Substitutions in a minibinder against an aldolase

The target was 4-hydroxy-4-methyl-2-oxoglutarate aldolase.

Target sequence: MSATVFATTDIADDYGDAVYVLAPKFHSFGGVTRFCGPVKTLLAFEDNTKVRAAVEGKGDGQVLVVNGGASKRCALFGGNLAKLAADNGWAGIIINGCVRDTAELAGEQVGIKALAVHPRKSQKRDLGIYDVPVKFAGVRIYPGDWIYADEDGIILSPVKLDL

Starting binder sequence: SDKLFKLFGISKEDFEDEEAKEKVESLFDIIGKNEEIMEIMVENSDVIKAIKNDAEKVEQLIKLVKLMQ

A model of the two together, with the target as the first chain:
């Protein structure tokens, strides 16, 4: 059970310029539409090896933020990974890239935001870099930042908000 | 190239690891050959700064950049 109830609209009203709003490019795919947590970052490109490795680990309520370079040539995330993320306690996954298996994604108790869908899988070359800054959607996201996401958007805060 | 070090705001004096420095130099050689890649890397200059002393992560970035070409 989440201990925190929030609305991104209330956060935007209350915090103004102390928080950042990601450009409205993302669609919701998971069975949970409201999620928040500390950020773990991943830089990847058309290769989901390290997306899988991350969600196989303990989530501890984190949000995995994947900069996939906005590639629309394949999916970085699908139904099997969504089940892993839900089972392992990830609050959510935000992907600057594509997902697939959308019916399966919708059945998992985890937040999922992505740019679009694509039926093709990505490569498995063991490439990617954890815990670096990632820049997309008009914001720069650092490991340990906080994400607050719901139906109305995605808010980034450099600190955990006192809600 | 010294030009790219200045562009990315990275001092050659600040490297803690000579292997990492050599890999950053290799990365800059690759970036300098492709204008589209250069634009992407400038937009993401904080990545290079964050990993400049970690030779393994710089090597990973080199491999990622090569896939984008």
């Amino acid at each position: 059970m989440s201990a925190t109830v929030f609305a991104t609209t209330d956060i935007a009203d209350d915090y103004g310029d102390a928080v950042y709003v990601l450009a409205p490019k993302f669609h919701s795919f998971g069975g949970v539409t409201r999620f928040c947590g500390p950020v773990k970052t991943l830089l990847a490109f058309e290769d989901n090896t390290k997306v899988r490795a991350a969600v196989e680990g303990k989530g501890d309520g984190q949000v995995l933020v994947v900069n996939g370079g906005a590639s629309k040539r394949c999916a970085l995330f699908g139904g099997n990974l969504a089940k892993l993320a839900a089972d392992n306690g990830w609050a959510g996954i935000i992907i600057n890239g594509c997902v697939r298996d959308t019916a399966e994604l919708a059945g998992e108790q985890v937040g999922i935001k992505a740019l679009a869908v694509h039926p093709r899988k990505s490569q498995k070359r063991d490439l990617g870099i954890y815990d670096v800054p990632v820049k997309f959607a008009g914001v720069r996201i650092y490991p340990g930042d906080w994400i607050y996401a719901d139906e109305d958007g995605i808010i980034l805060s450099p600190v955990k908000l006192d809600l | 190239s010294d030009k790219l070090f200045k562009l990315f705001g990275i001092s050659k004096e600040d490297f803690e690891d000579e292997e990492a420095k050599e890999k950053v130099e290799s990365l800059f050689d690759i970036i300098g050959k492709n204008e589209e890649i250069m634009e992407i890397m400038v937009e993401n200059s904080d990545v290079i700064k964050a990993i400049k002393n970690d030779a393994e992560k710089v090597e990973q970035l080199i491999k990622l950049v090569k896939l984008m070409q």

All structures and binding effects described here were predicted by computer, and none was measured at the bench.

The first candidate, K57L/L61Y, was predicted to be affinity-lowering. In the binder's fourth helix, K57 and L61 had rested against target I129, and K57 had hydrogen-bonded to the backbone of target Y130. Their replacements only grazed the target, the binder shifted, and its D46 lost a salt bridge to target R140. The starting design remained the incumbent.

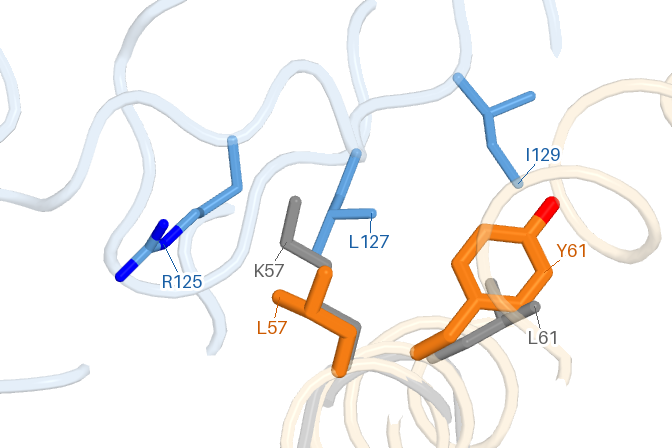
K57L/L61Y near target R125, L127 and I129, with the old binder overlaid on the new pose, old side chains gray, new ones orange and target residues blue. In every panel, a dashed line is a polar contact in that particular model; a bond that most other predictions lack is treated as absent in the text.

Here is what L64W/L67W did to the binder: it lowered predicted affinity. The leucines had covered target L43, I129, R125 and L127. Both tryptophans reached target F45, but binder K57 and Q60 lost their hydrogen bonds to the target backbone, suggesting that the bulky rings unsettled the fourth helix.

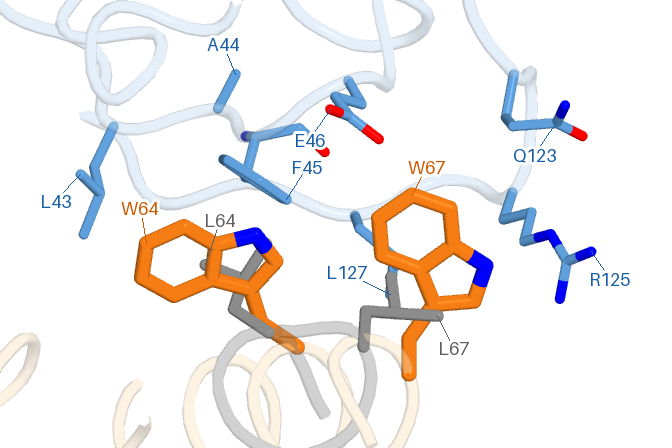
L64W/L67W among target L43, F45, E46, Q123, R125 and L127.

Through D46E/L64M, the binder's predicted affinity rose, making this candidate the incumbent. M64 kept the leucine's contacts with target L43 and I129 and added A44, L127 and G128. In the third helix, binder E46 still lay against target P133 and R140 but gave up the salt bridge and a hydrogen bond to target Y142. Flexible methionine may have fitted well enough to outweigh those losses, though neither substitution was tried alone.

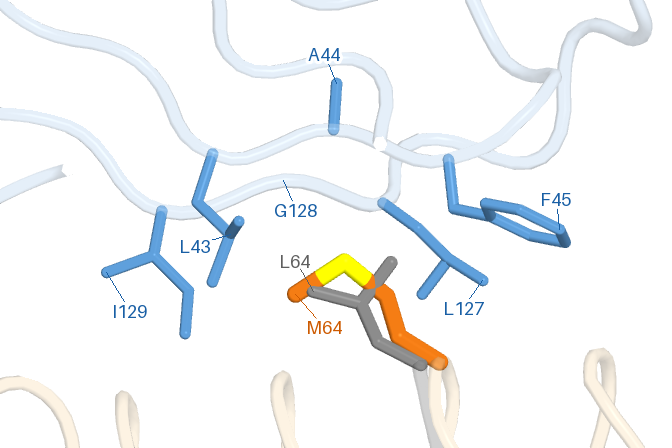
L64M between target L43 to F45 and L127 to I129.

The K6E/N44Q candidate was expected to bind more tightly than the incumbent, and replaced it. Position 6, in the first helix, had no lasting target contact either way. N44 had only brushed target N67 and K135, whereas Q44 lay against K135 and hydrogen-bonded to its backbone. The longer amide's reach is a plausible explanation, but K6E may also have contributed.

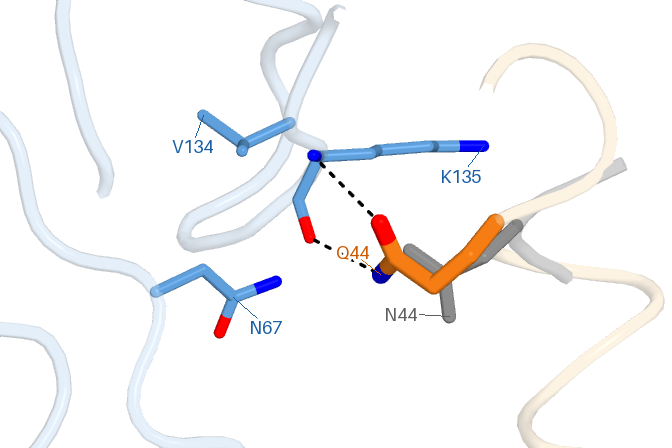
N44Q beside target N67, V134 and K135.

With Q44R on the binder, computed affinity decreased relative to the incumbent. Arginine lost the hold on target K135 and merely skimmed target L43, N67 and G69. Binder E46 regained its polar bonds without rescuing the result, so a neutral amide seemed to suit position 44 better than a long, positive side chain.

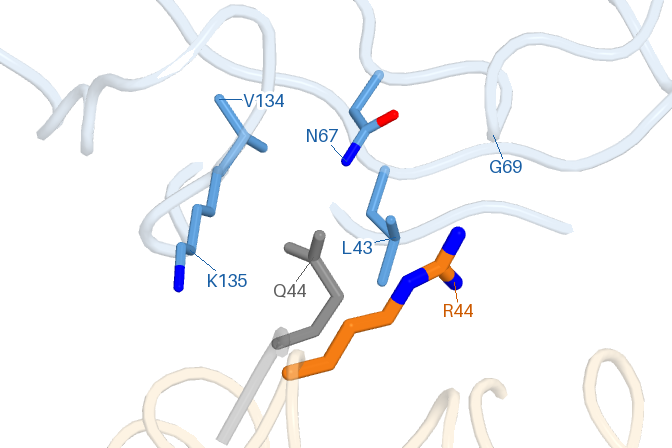
Q44R near target L43, N67, G69 and K135.

Once the binder acquired E43Y/A50I, the modelled complex was less stable. These third-helix positions still touched target K135 and P133, respectively, but binder Q44 no longer nestled against K135, and binder I51 parted from target I129. The larger side chains may have disturbed their neighbours' fit.

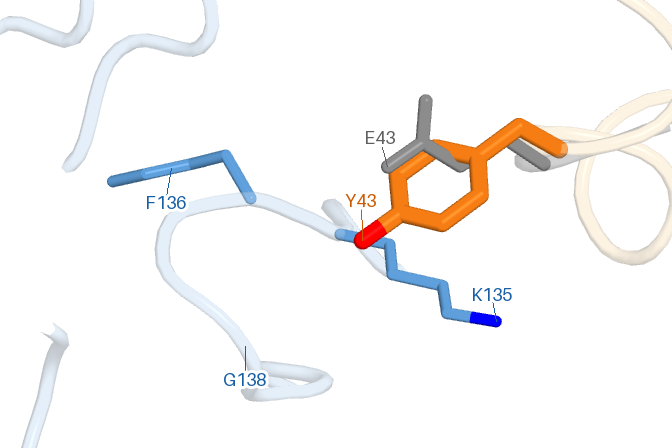
E43Y beside target K135, F136 and G138.

Candidate Q60M/K63G/M68E was predicted to be strongly affinity-lowering. Methionine could not reproduce Q60's hydrogen bonds to target K50 and the G128 backbone, glycine removed the side chain lying on target L127, and E68 lost hold of target F45. The binder shifted, bringing its K57 near the like-charged target K50. No single substitution could be blamed.

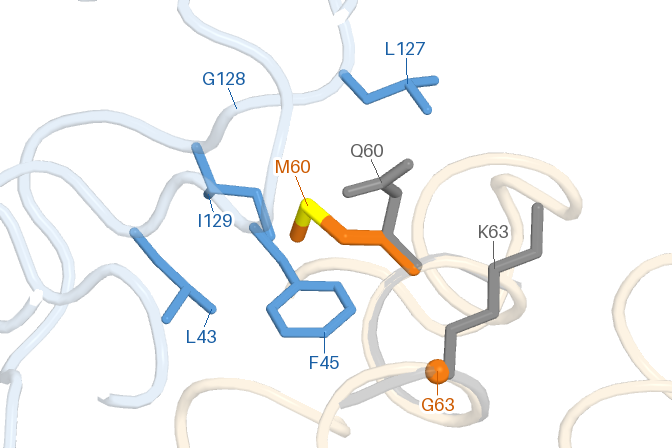
Q60M/K63G near target L43, F45, L127 and I129, with the old binder overlaid on the new pose.

What E43F/L61V did was lower predicted affinity sharply. F43 met target K135 as glutamate had, while position 61 went from grazing target L43 and I129 to grazing only I129. Binder Q44, E46 and I51 each lost packing, but the small changes at the substituted sites did not explain so large a drop.

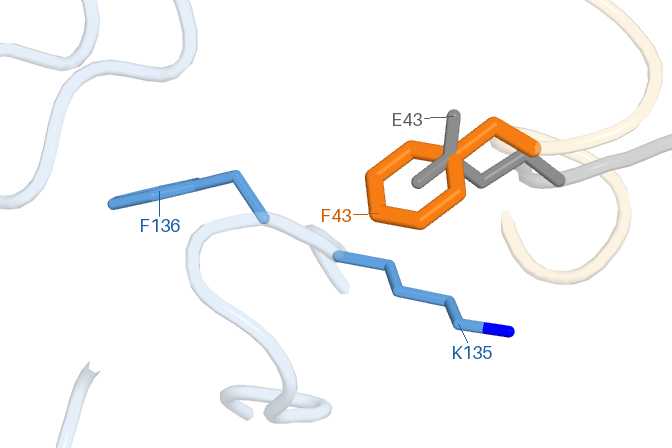
E43F beside target K135 and F136.

When the binder was modified through E43D, its predicted affinity held about steady. The shorter acid kept contact with target K135 and formed a salt bridge to it, perhaps gaining little because water competes for surface charges. The incumbent kept E43.

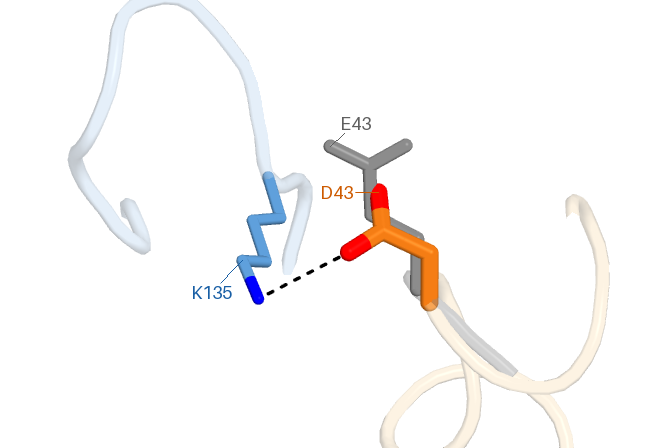
E43D next to target K135.

The E46I/V47E/Q60S candidate was expected to bind far less tightly than the incumbent. It could not be placed reliably on the target, so its new contacts were unknown. Binder E46 had met target P133 and R140, V47 had touched target L43, and Q60 had bonded to target K50 and G128. A charge beside leucine and a serine too short for those bonds were both possible liabilities.

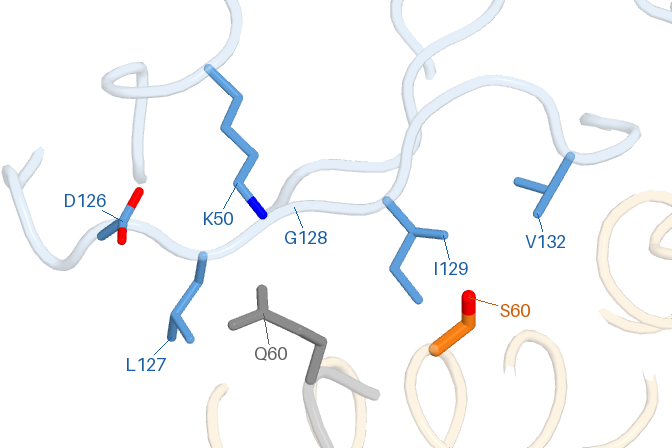
Q60S overlaid on the earlier design's pose, near target K50, D126 to I129 and V132.

With L67V, computed affinity roughly matched the incumbent's, and the substitution was not kept. Leucine had leaned on target R125, while valine only brushed R125 and L127. Elsewhere, binder L61 gained packing and Q44 lost some. This end of the fourth helix appeared to tolerate a smaller nonpolar residue.

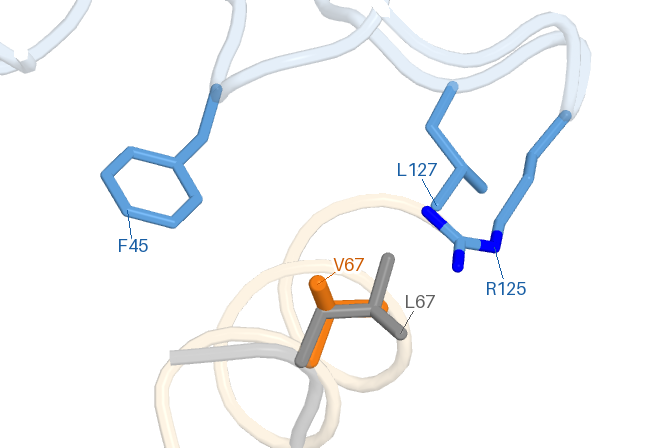
L67V near target F45, R125 and L127.

After the binder acquired L61K, the complex was predicted to be far less stable. L61 had only lightly touched target L43 and I129, yet the lysine candidate had no dependable binding position. Burying a charge among nonpolar side chains was probably costly, a reminder that a light contact need not mark a freely changeable site.

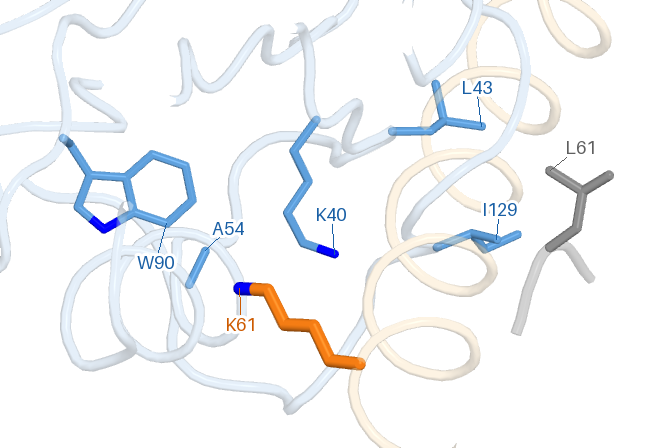
L61K overlaid on the earlier design's pose, near target K40, L43, W90 and I129.

Candidate E36G/I48V was predicted to be roughly affinity-preserving. Neither third-helix position engaged the target consistently before or after, which fitted the neutral result, although binder Q44 lost its packing against target K135. The incumbent stayed.

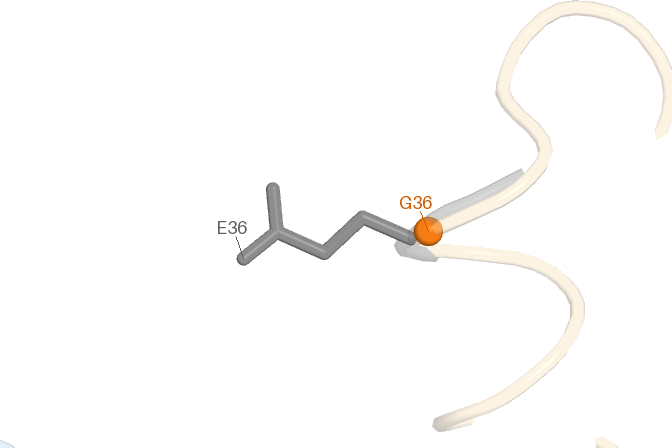
E36G, with no target residue close enough to draw.

Here is what I40Y did: it raised predicted affinity, giving a new incumbent. Isoleucine had made no persistent target contact, whereas tyrosine reached from the third helix to target G69. Glycine leaves its backbone accessible, and the flat ring probably extended the interface by covering it.

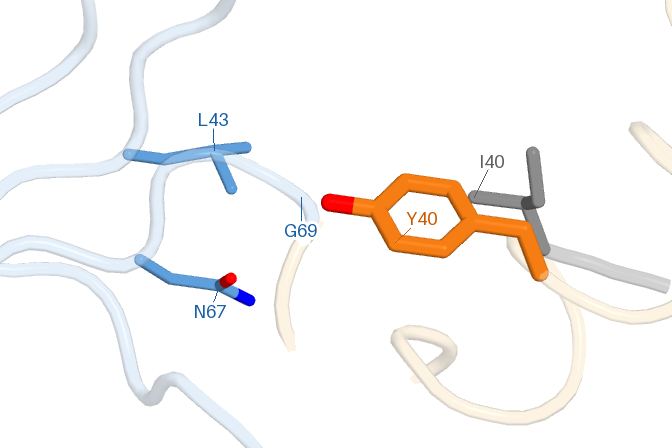
I40Y beside target L43, N67 and G69.

Through F8I/V47A/K57L, predicted affinity rose, and all three substitutions were carried forward. Position 8 stayed out of the interface, A47 kept target V132 but lost L43, and L57 touched target I129 more lightly than lysine had. Binder Y40 gained a hydrogen bond to target N67. The helices may have settled differently, but contacts at the substituted sites did not explain the gain.

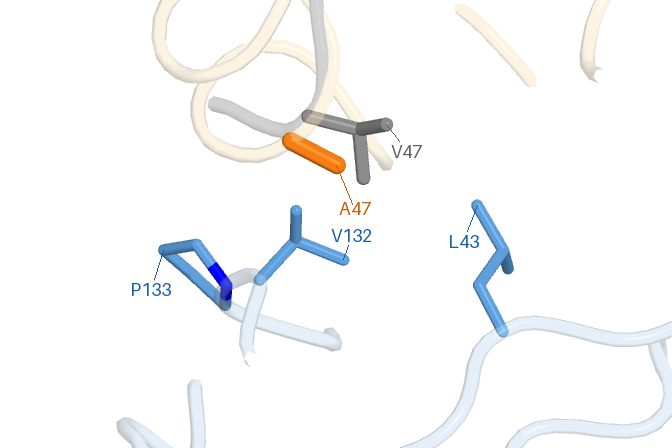
V47A near target L43, V132 and P133.

The M64Q candidate was expected to bind about as well as the incumbent. Glutamine gave up methionine's contacts with target G128 and I129 but hydrogen-bonded to the backbone of target L43 and F45. Polar bonds apparently compensated for lost packing, and M64 was retained.

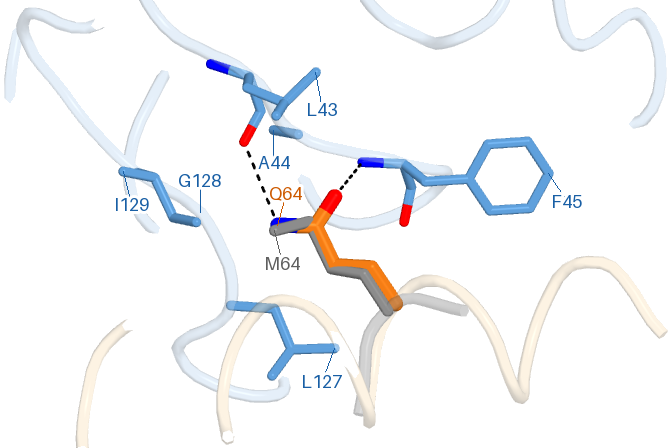
M64Q between target L43 to F45 and L127 to I129.

Once the binder acquired Q44T/M68V, the modelled complex was far less stable. Threonine touched target L43 but lost glutamine's hydrogen bonds to target N67 and the K135 backbone, while V68 met target F45 as methionine had. Binder Y40 and Q60 also lost hydrogen bonds. Shortening position 44 was the likelier cause, though it was not isolated.

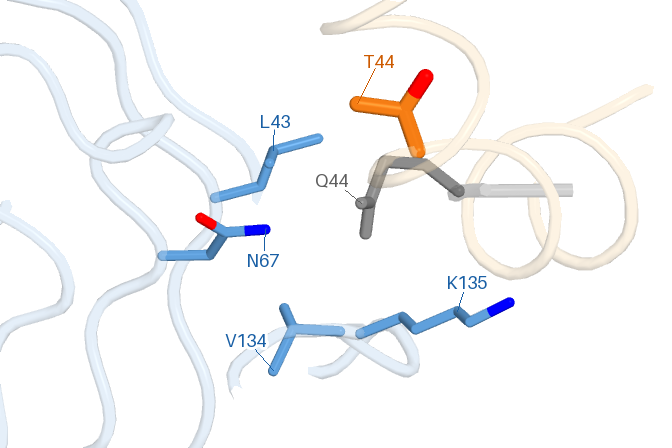
Q44T near target L43, N67, V134 and K135.

The best design overall carried K6E/F8I/I40Y/N44Q/D46E/V47A/K57L/L64M. It had a confidently modelled interface and was predicted to bind far better than the start.

Final binder sequence: SDKLFELIGISKEDFEDEEAKEKVESLFDIIGKNEEIMEYMVEQSEAIKAIKNDAELVEQLIKMVKLMQ

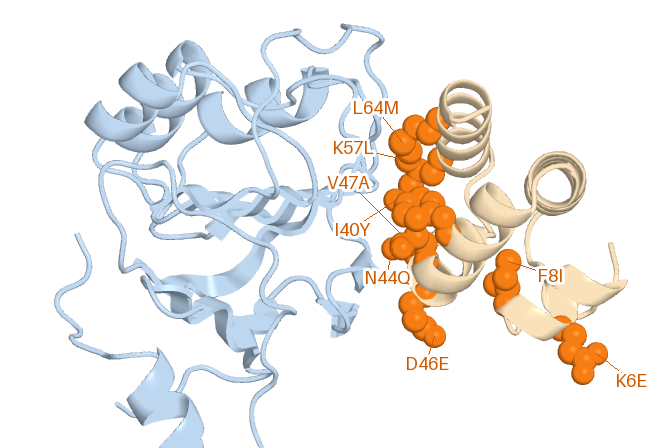
The final complex, with the target pale blue, the binder pale orange and side chains that differ from the start as orange spheres.

Against this target, the predictions favored an interface carried by the binder's third and fourth helices. On the third, they favored tyrosine at 40 over target G69 and glutamine at 44 reaching target N67 and the K135 backbone. Either acid served at 43, while E46, A47 and I51 covered target P133, V132 and I129, respectively. On the fourth, they favored glutamine at 60 bonding to the backbone of target D126 and G128, leucine at 61, methionine or glutamine at 64, and nonpolar residues at 67 and 68 near target F45.

The predictions disfavored lysine at 61 and arginine at 44. Less certainly, because other substitutions came with them, they disfavored aromatic rings at 43 and 61, tryptophans at 64 and 67, acids at 47 and 68, and short side chains at 44 and 60. Added salt bridges brought no evident reward, whereas close fit and hydrogen bonds to the target backbone appeared worth protecting.